Designing a nanobody against a Methylosinus plasmid stabilization protein

The target is a plasmid stabilization protein from Methylosinus, possibly a single domain of it: MARLVVTKLAEADLAGILAGVASEAGVGTAEKYCARFESFFDRLSVYPESYPTRPSLGSHIRVGVVFPYLVIYRHDAAEDMIGVLRILHGRRDITRDLLRA

The starting nanobody, numbered sequentially along its chain: QVQLVESGGGPVEAGGSLRLSCAASGRISSTSAMAWFRQAPGKEREFLSVLSWGSGKTSIADSVKGRFTMSRDPAKITVYLQMNGLKPEDTAVYYCAASKYDFGGSLDSPSGSYDWGQGTQVTVSS

Backbone model:
């Protein structure tokens, strides 16, 4: 089971998503999304390379899905570690600059 | 929210050893992490070690690698910091922390995502 690390940017992304869902659709819906992300992270820790690479975003960058959101992550096979870099709405154009900032 | 109680601190002579304990109450999920930090007088809080709860994997800061080790008792929801070869510069308040996610030990801008214990004083005499 890989170690899953969440970056400061990814934490902020997730917090903003859950707060927005709570505001627009209620706390119960936000809790359901929170559970979906937790389930996704658990599965990803067991199968770190289950999603295809996206080389245009960088070396070893992969994109998973918790609809309608995209989970941008990196897998370091040598360290058996996952870095969750960003969590963004799927309608958003994803660029290398979003991963740096 | 997770409540954390540290214990095991105290005075110790240089070269000595201590084992710190941190018991958690409340729910700890598979995505959660527990960590050890310390803060010396007049200095910033320093990351020492983190344990990812789901994987059980640990990471130790380079500054204490080889001297400090982190472990857990999952039945008691308790983590330990074994400190060997203690030096006067290890004198600090040692904090246990818990978080919903593993942040890799980042403290650049401590988020409201950490639950902190009250700390336990370690004093290393020369």
């Amino acid at each position: 089971m890989a170690r899953l690390v969440v970056t400061k940017l990814a934490e902020a992304d997730l917090a903003g998503i859950l707060a927005g869902v709570a505001s627009e659709a209620g706390v119960g819906t936000a809790e359901k999304y929170c559970a979906r992300f937790e389930s996704f992270f658990d599965r990803l820790s067991v199968y770190p390379e289950s999603y295809p690479t996206r080389p245009s975003l960088g070396s070893h960058i992969r994109v998973g899905v918790v609809f309608p959101y995209l989970v941008i992550y990196r897998h370091d096979a040598a360290e058996d570690m996952i870095g969750v870099l960003r969590i963004l709405h799927g309608r958003r154009d994803i660029t290398r600059d979003l991963l740096r900032a | 929210q997770v409540q954390l109680v540290e214990s095991g601190g105290g005075p110790v002579e240089a070269g000595g050893s201590l084992r710190l304990s941190c018991a958690a109450s409340g729910r700890i999920s598979s995505t959660s992490a527990m960590a050890w930090f310390r803060q010396a007088p007049g200095k910033e809080r320093e990351f020492l070690s983190v344990l990812s709860w789901g994987s059980g994997k640990t990471s130790i800061a380079d500054s204490v690698k080889g001297r400090f080790t982190m472990s857990r008792d999952p039945a008691k929801i308790t983590v330990y910091l074994q400190m060997n070869g203690l030096k006067p510069e290890d004198t600090a308040v040692y904090y246990c922390a818990a978080s919903k996610y593993d942040f890799g030990g980042s403290l650049d801008s401590p988020s409201g995502s950490y639950d902190w214990g009250q700390g336990t004083q370690v004093t290393v005499s020369s």

All structures and outcomes here are computed predictions, not measurements.

What does F103Y do in the binder's CDR3? The modelled interface improves. Phe103 lies against the target's Val6 and Glu11, and tyrosine keeps both contacts. Its added hydroxyl plausibly suits a spot where a hydrophobic side chain meets a charged one, although the contacts show no new bond at this stage. This variant becomes the working design.

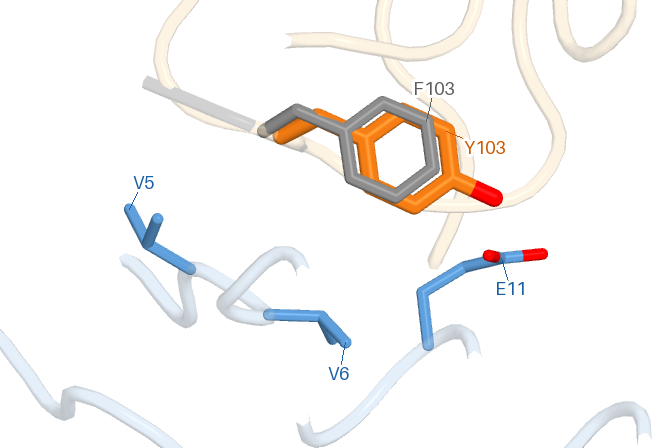
F103Y beside the target's Val5, Val6 and Glu11, with the old side chain gray, the new one orange and target residues blue. The close-ups each come from a single predicted structure, whose polar contacts are dashed; the text goes by what most predictions agree on, which may be fewer bonds.

How does Y101L fare, also in CDR3? The predicted effect is strongly negative, and the model cannot place the binder with confidence. Tyr101 rests on a hydrophobic patch made by the target's Val6, Leu14 and Phe41. Leucine is hydrophobic too, but probably lacks the reach and flat face to cover it. Tyrosine stays.

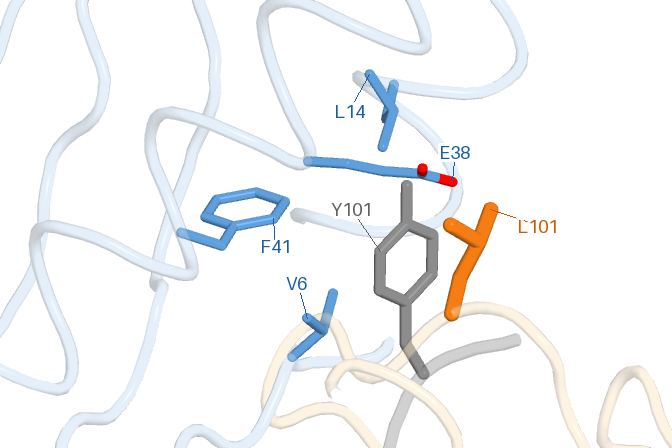
Y101L laid onto the earlier pose, with the target's Val6, Leu14, Glu38 and Phe41.

What about T31M, in CDR1? This variant is much less likely to bind, by the model, and has no dependable pose. In the working design, Thr31 touches Glu38 on a target helix. Methionine is longer and gives up the hydroxyl, which may fit poorly against this acidic surface. The replacement is dropped.

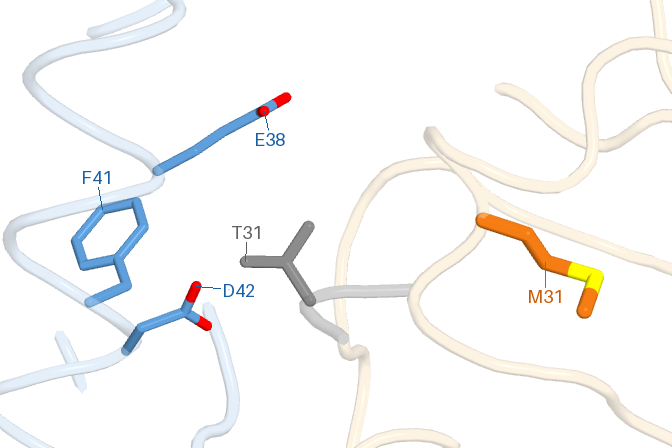
T31M laid onto the earlier pose, near the target's Glu38, Phe41 and Asp42.

What follows from S59D, in CDR2? The predicted effect is positive. Ser59 only grazes Arg3 on a target strand, whereas aspartate forms a salt bridge with it. Turning a marginal contact into a pair of opposite charges is the likely source of the gain. The working design now carries F103Y/S59D.

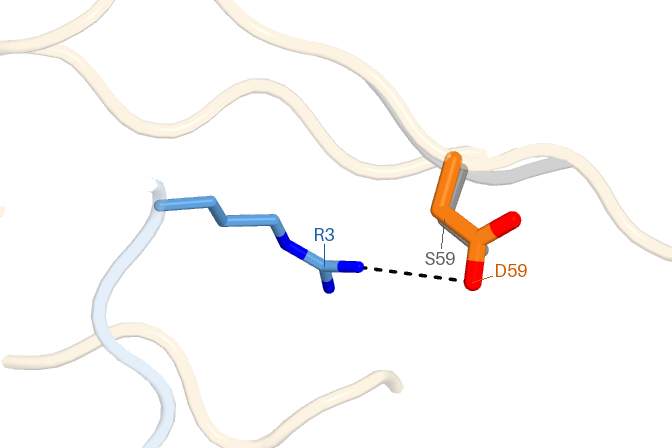
S59D with the target's Arg3.

And S52D, in the same loop? The modelled interface deteriorates sharply, leaving no reliable binding arrangement. Ser52 just brushes the target's Arg3 and Leu4. Being near an arginine is evidently not enough to make an acid useful: there may be too little room here for a larger side chain, or too little water around a charged one. Serine is kept.

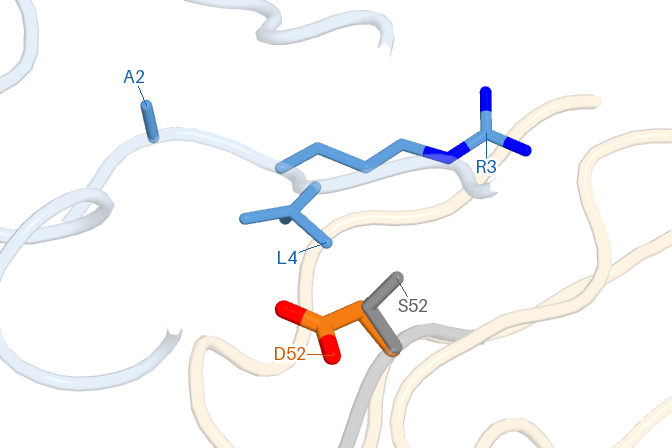
S52D laid onto the earlier pose, beside the target's Ala2, Arg3 and Leu4.

How does the model respond to S55D, also in CDR2? It rates binding as far less likely and settles on no clear pose. Ser55 sits against Met1, at the start of the target chain. A carboxylate may be unwelcome beside that nonpolar side chain, though the contacts do not establish a cause. The working design is unchanged.

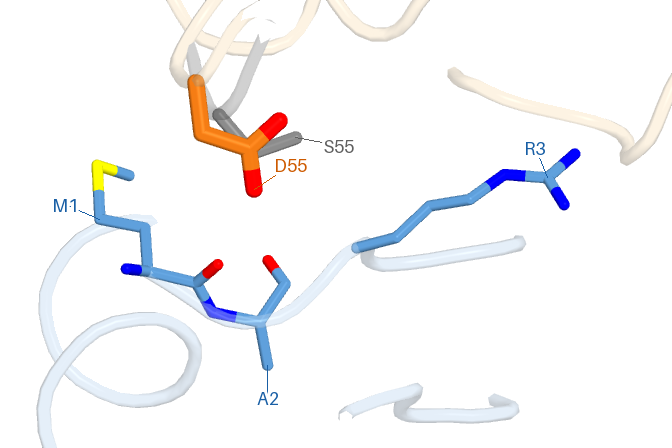
S55D laid onto the earlier pose, with the target's Met1, Ala2 and Arg3.

What does T31N bring to CDR1? The predicted effect is about neutral. In place of threonine's contact with the target's Glu38, asparagine hydrogen bonds to Asp42 and to the backbone of Phe41. The binder's Ser52 and Lys100 also settle against Arg3 and Glu38, respectively, but its Ser30 loses a hydrogen bond to Asp42. The gains and losses seem to cancel, and Thr31 remains.

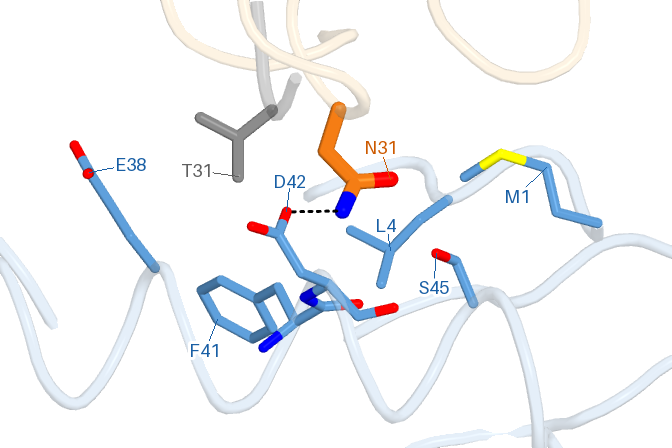
T31N among the target's Glu38, Phe41, Asp42 and Ser45.

What happens with S52W? The predicted effect is heavily negative, with the binder's placement left uncertain. Serine's light touch on the target's Arg3 and Leu4 could suggest a gap to fill, but a light touch does not guarantee space. Tryptophan's large ring system probably crowds the strand or the binder's own loop. It is not adopted.

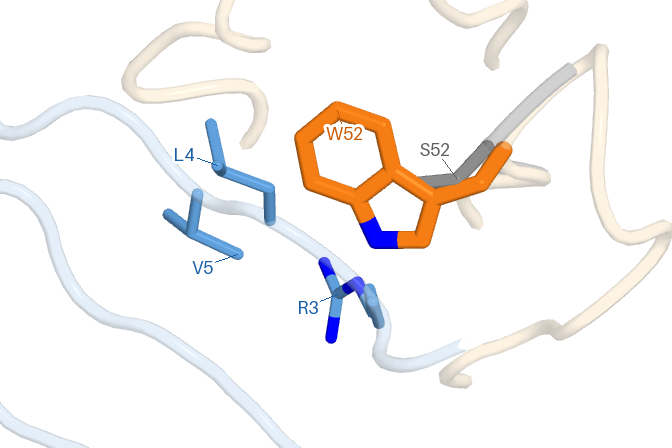
S52W laid onto the earlier pose, against the target's Arg3, Leu4 and Val5.

Where does D108Y lead, in CDR3? The modelled interface gets much worse. Asp108 lies against the target's Lys8, a favorable neighbor for an acid, while tyrosine finds no lasting contact with the target. Elsewhere, the binder's Thr31 moves from Glu38 to Phe41, and its Ser55 and Lys57 both lose hold of Met1. The whole binder may therefore shift when this position changes. Aspartate stays.

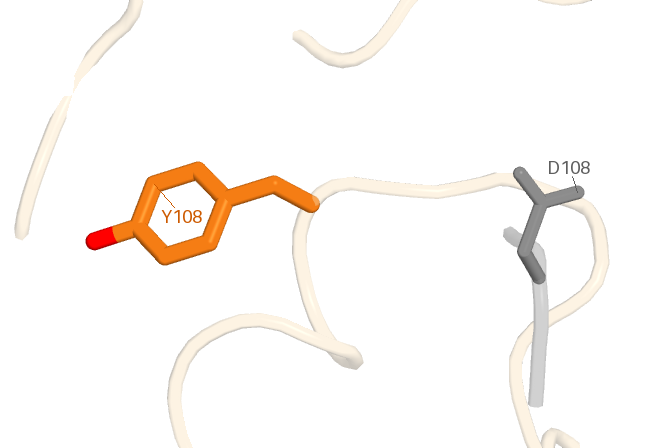
D108Y with the old binder laid onto the new pose, where no target residue is close enough to be drawn.

How does S55R compare with the working design? It is less likely to bind, by the model. Arginine keeps serine's contact with the target's Met1 and extends to Arg3 and Leu4. It also forms a salt bridge with Asp42 and hydrogen bonds to Ser45 and the backbone of Phe41. These additions do not explain the decline, and they show that more contacts need not mean a better design. As with aspartate, a larger, charged side chain may carry a cost here, so Ser55 is retained.

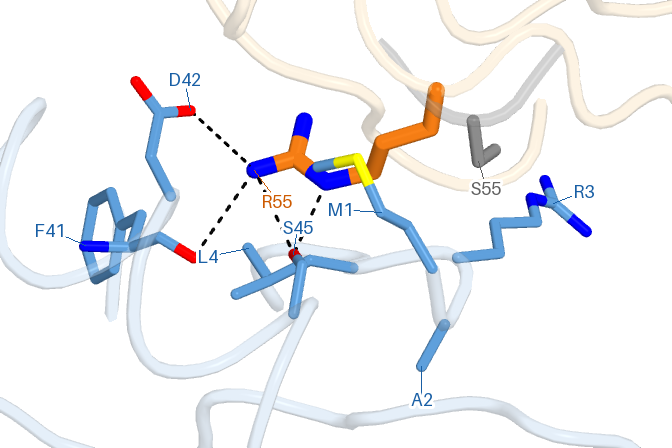
S55R with the target's Met1, Arg3, Leu4, Phe41, Asp42 and Ser45.

What is the effect of S52Y? The modelled interface deteriorates badly, and no trustworthy pose emerges. Tyrosine offers a hydroxyl, as serine does beside the target's Arg3 and Leu4, but holds it at the end of a bulky ring. Aspartate, tryptophan and tyrosine differ in chemistry yet all exceed serine in size, which makes limited space the simplest inference. Ser52 stays.

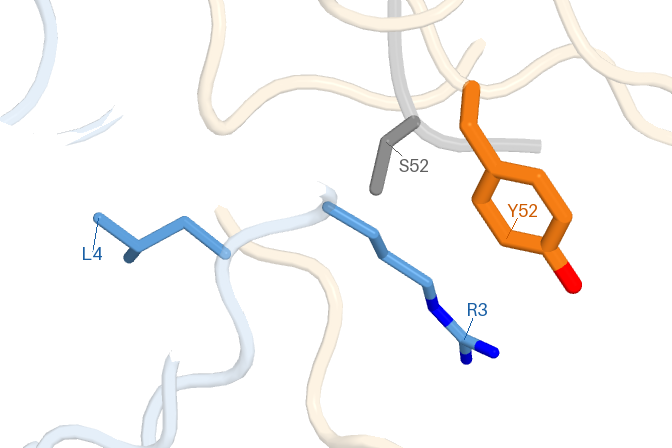
S52Y next to the target's Arg3 and Leu4.

What about G54V, in CDR2? Predicted binding becomes far less likely, and the model is unsure where the binder sits. Gly54 makes only faint contact with the target's Met1. Glycine allows backbone angles that branched valine resists, so the replacement may distort the loop or simply crowd the target. It is discarded.

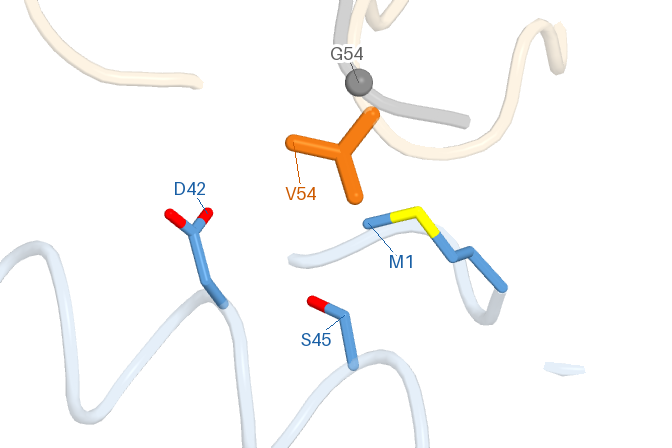
G54V laid onto the earlier pose, near the target's Met1, Asp42 and Ser45.

How does D102R play out in CDR3? The predicted effect is severely negative, with no convincing pose. Asp102 forms a salt bridge with the target's Arg3, lies against Val5 and makes a backbone-to-backbone hydrogen bond with Val6. Arginine reverses the charge and adds length, probably removing the attraction to Arg3 and disturbing the fit along the strand. The working design keeps aspartate.

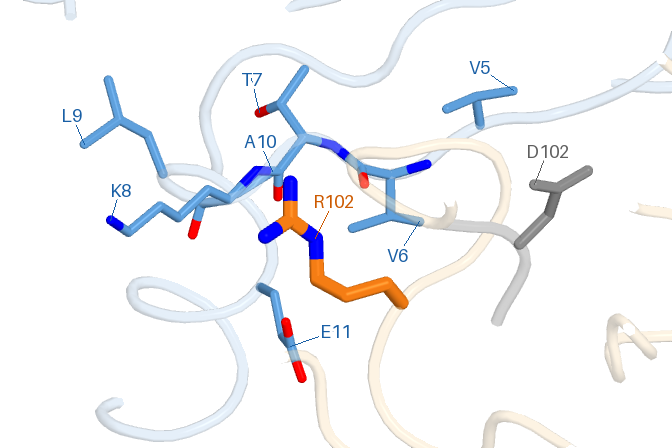
D102R laid onto the earlier pose, alongside the target's Val5 through Glu11.

And D102S, at the same position? Again the modelled interface deteriorates greatly and the pose is unresolved. Serine is small, uncharged and in principle still able to make the backbone bond to the target's Val6, so bulk and repulsion cannot account for both results. What both replacements remove is the carboxylate, pointing to the salt bridge with Arg3 as a likely anchor. Asp102 remains.

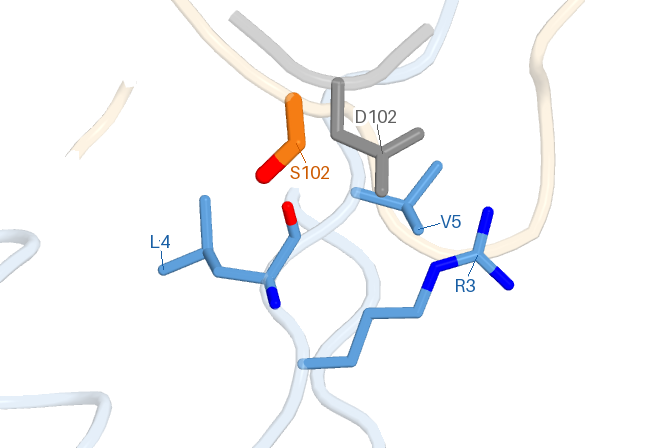
D102S laid onto the earlier pose, with the target's Arg3, Leu4 and Val5.

What does S30K do in CDR1? By the model, this variant is much less likely to bind, and it has no well-defined placement. Ser30 hydrogen bonds to the target's Asp42. Lysine could pair with that acid in principle, but its long chain may overshoot a partner already within serine's reach. The replacement is not kept.

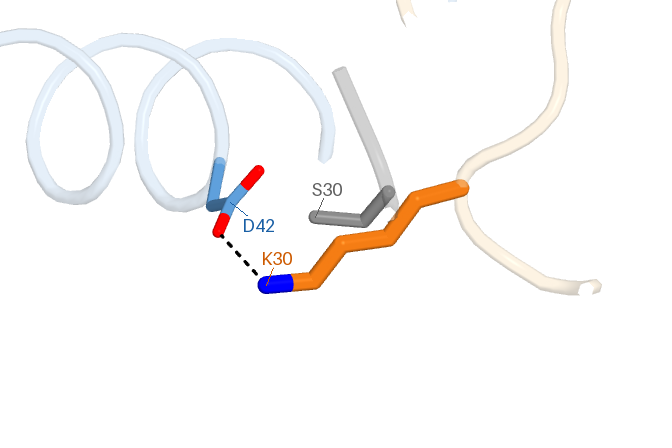
S30K with the target's Asp42.

How does Y103I turn out, in CDR3? The predicted effect is negative. In the working design, Tyr103 lies against the target's Val6 and Glu11 and by now also hydrogen bonds to Glu11. Isoleucine only skims Val5, Val6 and Glu11, while the binder's Thr31 picks up a contact with Phe41. Together with the phenylalanine comparison, this suggests that the ring supplies reach and packing, and the hydroxyl adds a polar link. Tyrosine is retained.

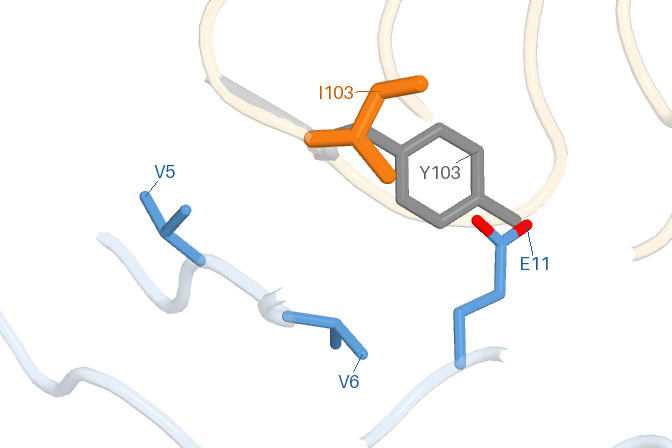
Y103I beside the target's Val5, Val6 and Glu11.

The best design overall carries F103Y/S59D. It is far more likely to bind than the starting nanobody, by the model, although confidence in its predicted interface is only moderate.

Its sequence is: QVQLVESGGGPVEAGGSLRLSCAASGRISSTSAMAWFRQAPGKEREFLSVLSWGSGKTDIADSVKGRFTMSRDPAKITVYLQMNGLKPEDTAVYYCAASKYDYGGSLDSPSGSYDWGQGTQVTVSS

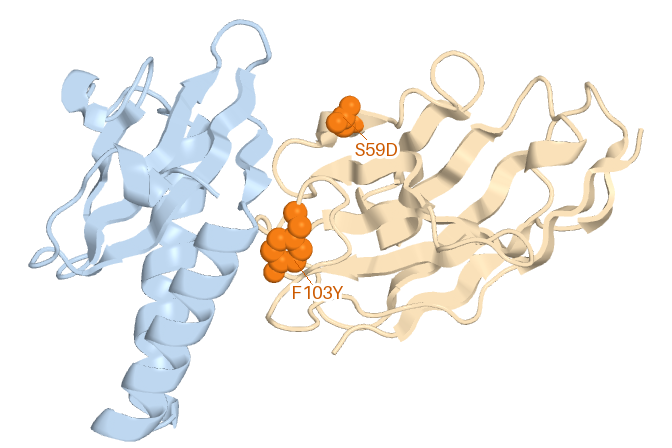
The whole final complex, with the target pale blue, the binder pale orange and the side chains changed by F103Y/S59D as orange spheres.

For this target, the predictions favor a binder whose CDR3 follows the strand from Arg3 to Val6. They favor an aromatic ring at binder position 101, covering the target's Val6, Leu14 and Phe41, and tyrosine at 103, spanning Val6 and Glu11. Acids at binder positions 59 and 102 pair with the target's Arg3, and aspartate at 108 suits Lys8. Further contacts persist but are untested by replacement: the binder's Lys57 and Lys100 form salt bridges with Asp80 and Glu38, respectively, its Ser109, Ser111 and Ser113 hydrogen bond to Glu11, and its Pro110 rests on the helix bearing Lys8, Glu11 and Ala12.

Elsewhere in CDR1 and CDR2, the predictions favor small side chains: serine at 30, 52 and 55, glycine at 54, and threonine or asparagine at 31. They argue against adding bulk at these positions, exchanging the rings at 101 and 103 for aliphatic side chains, or giving up the acids at 102 and 108. A nearby opposite charge is not reason enough to add a charged residue, since its predicted benefit appears to depend on having the right room and reach.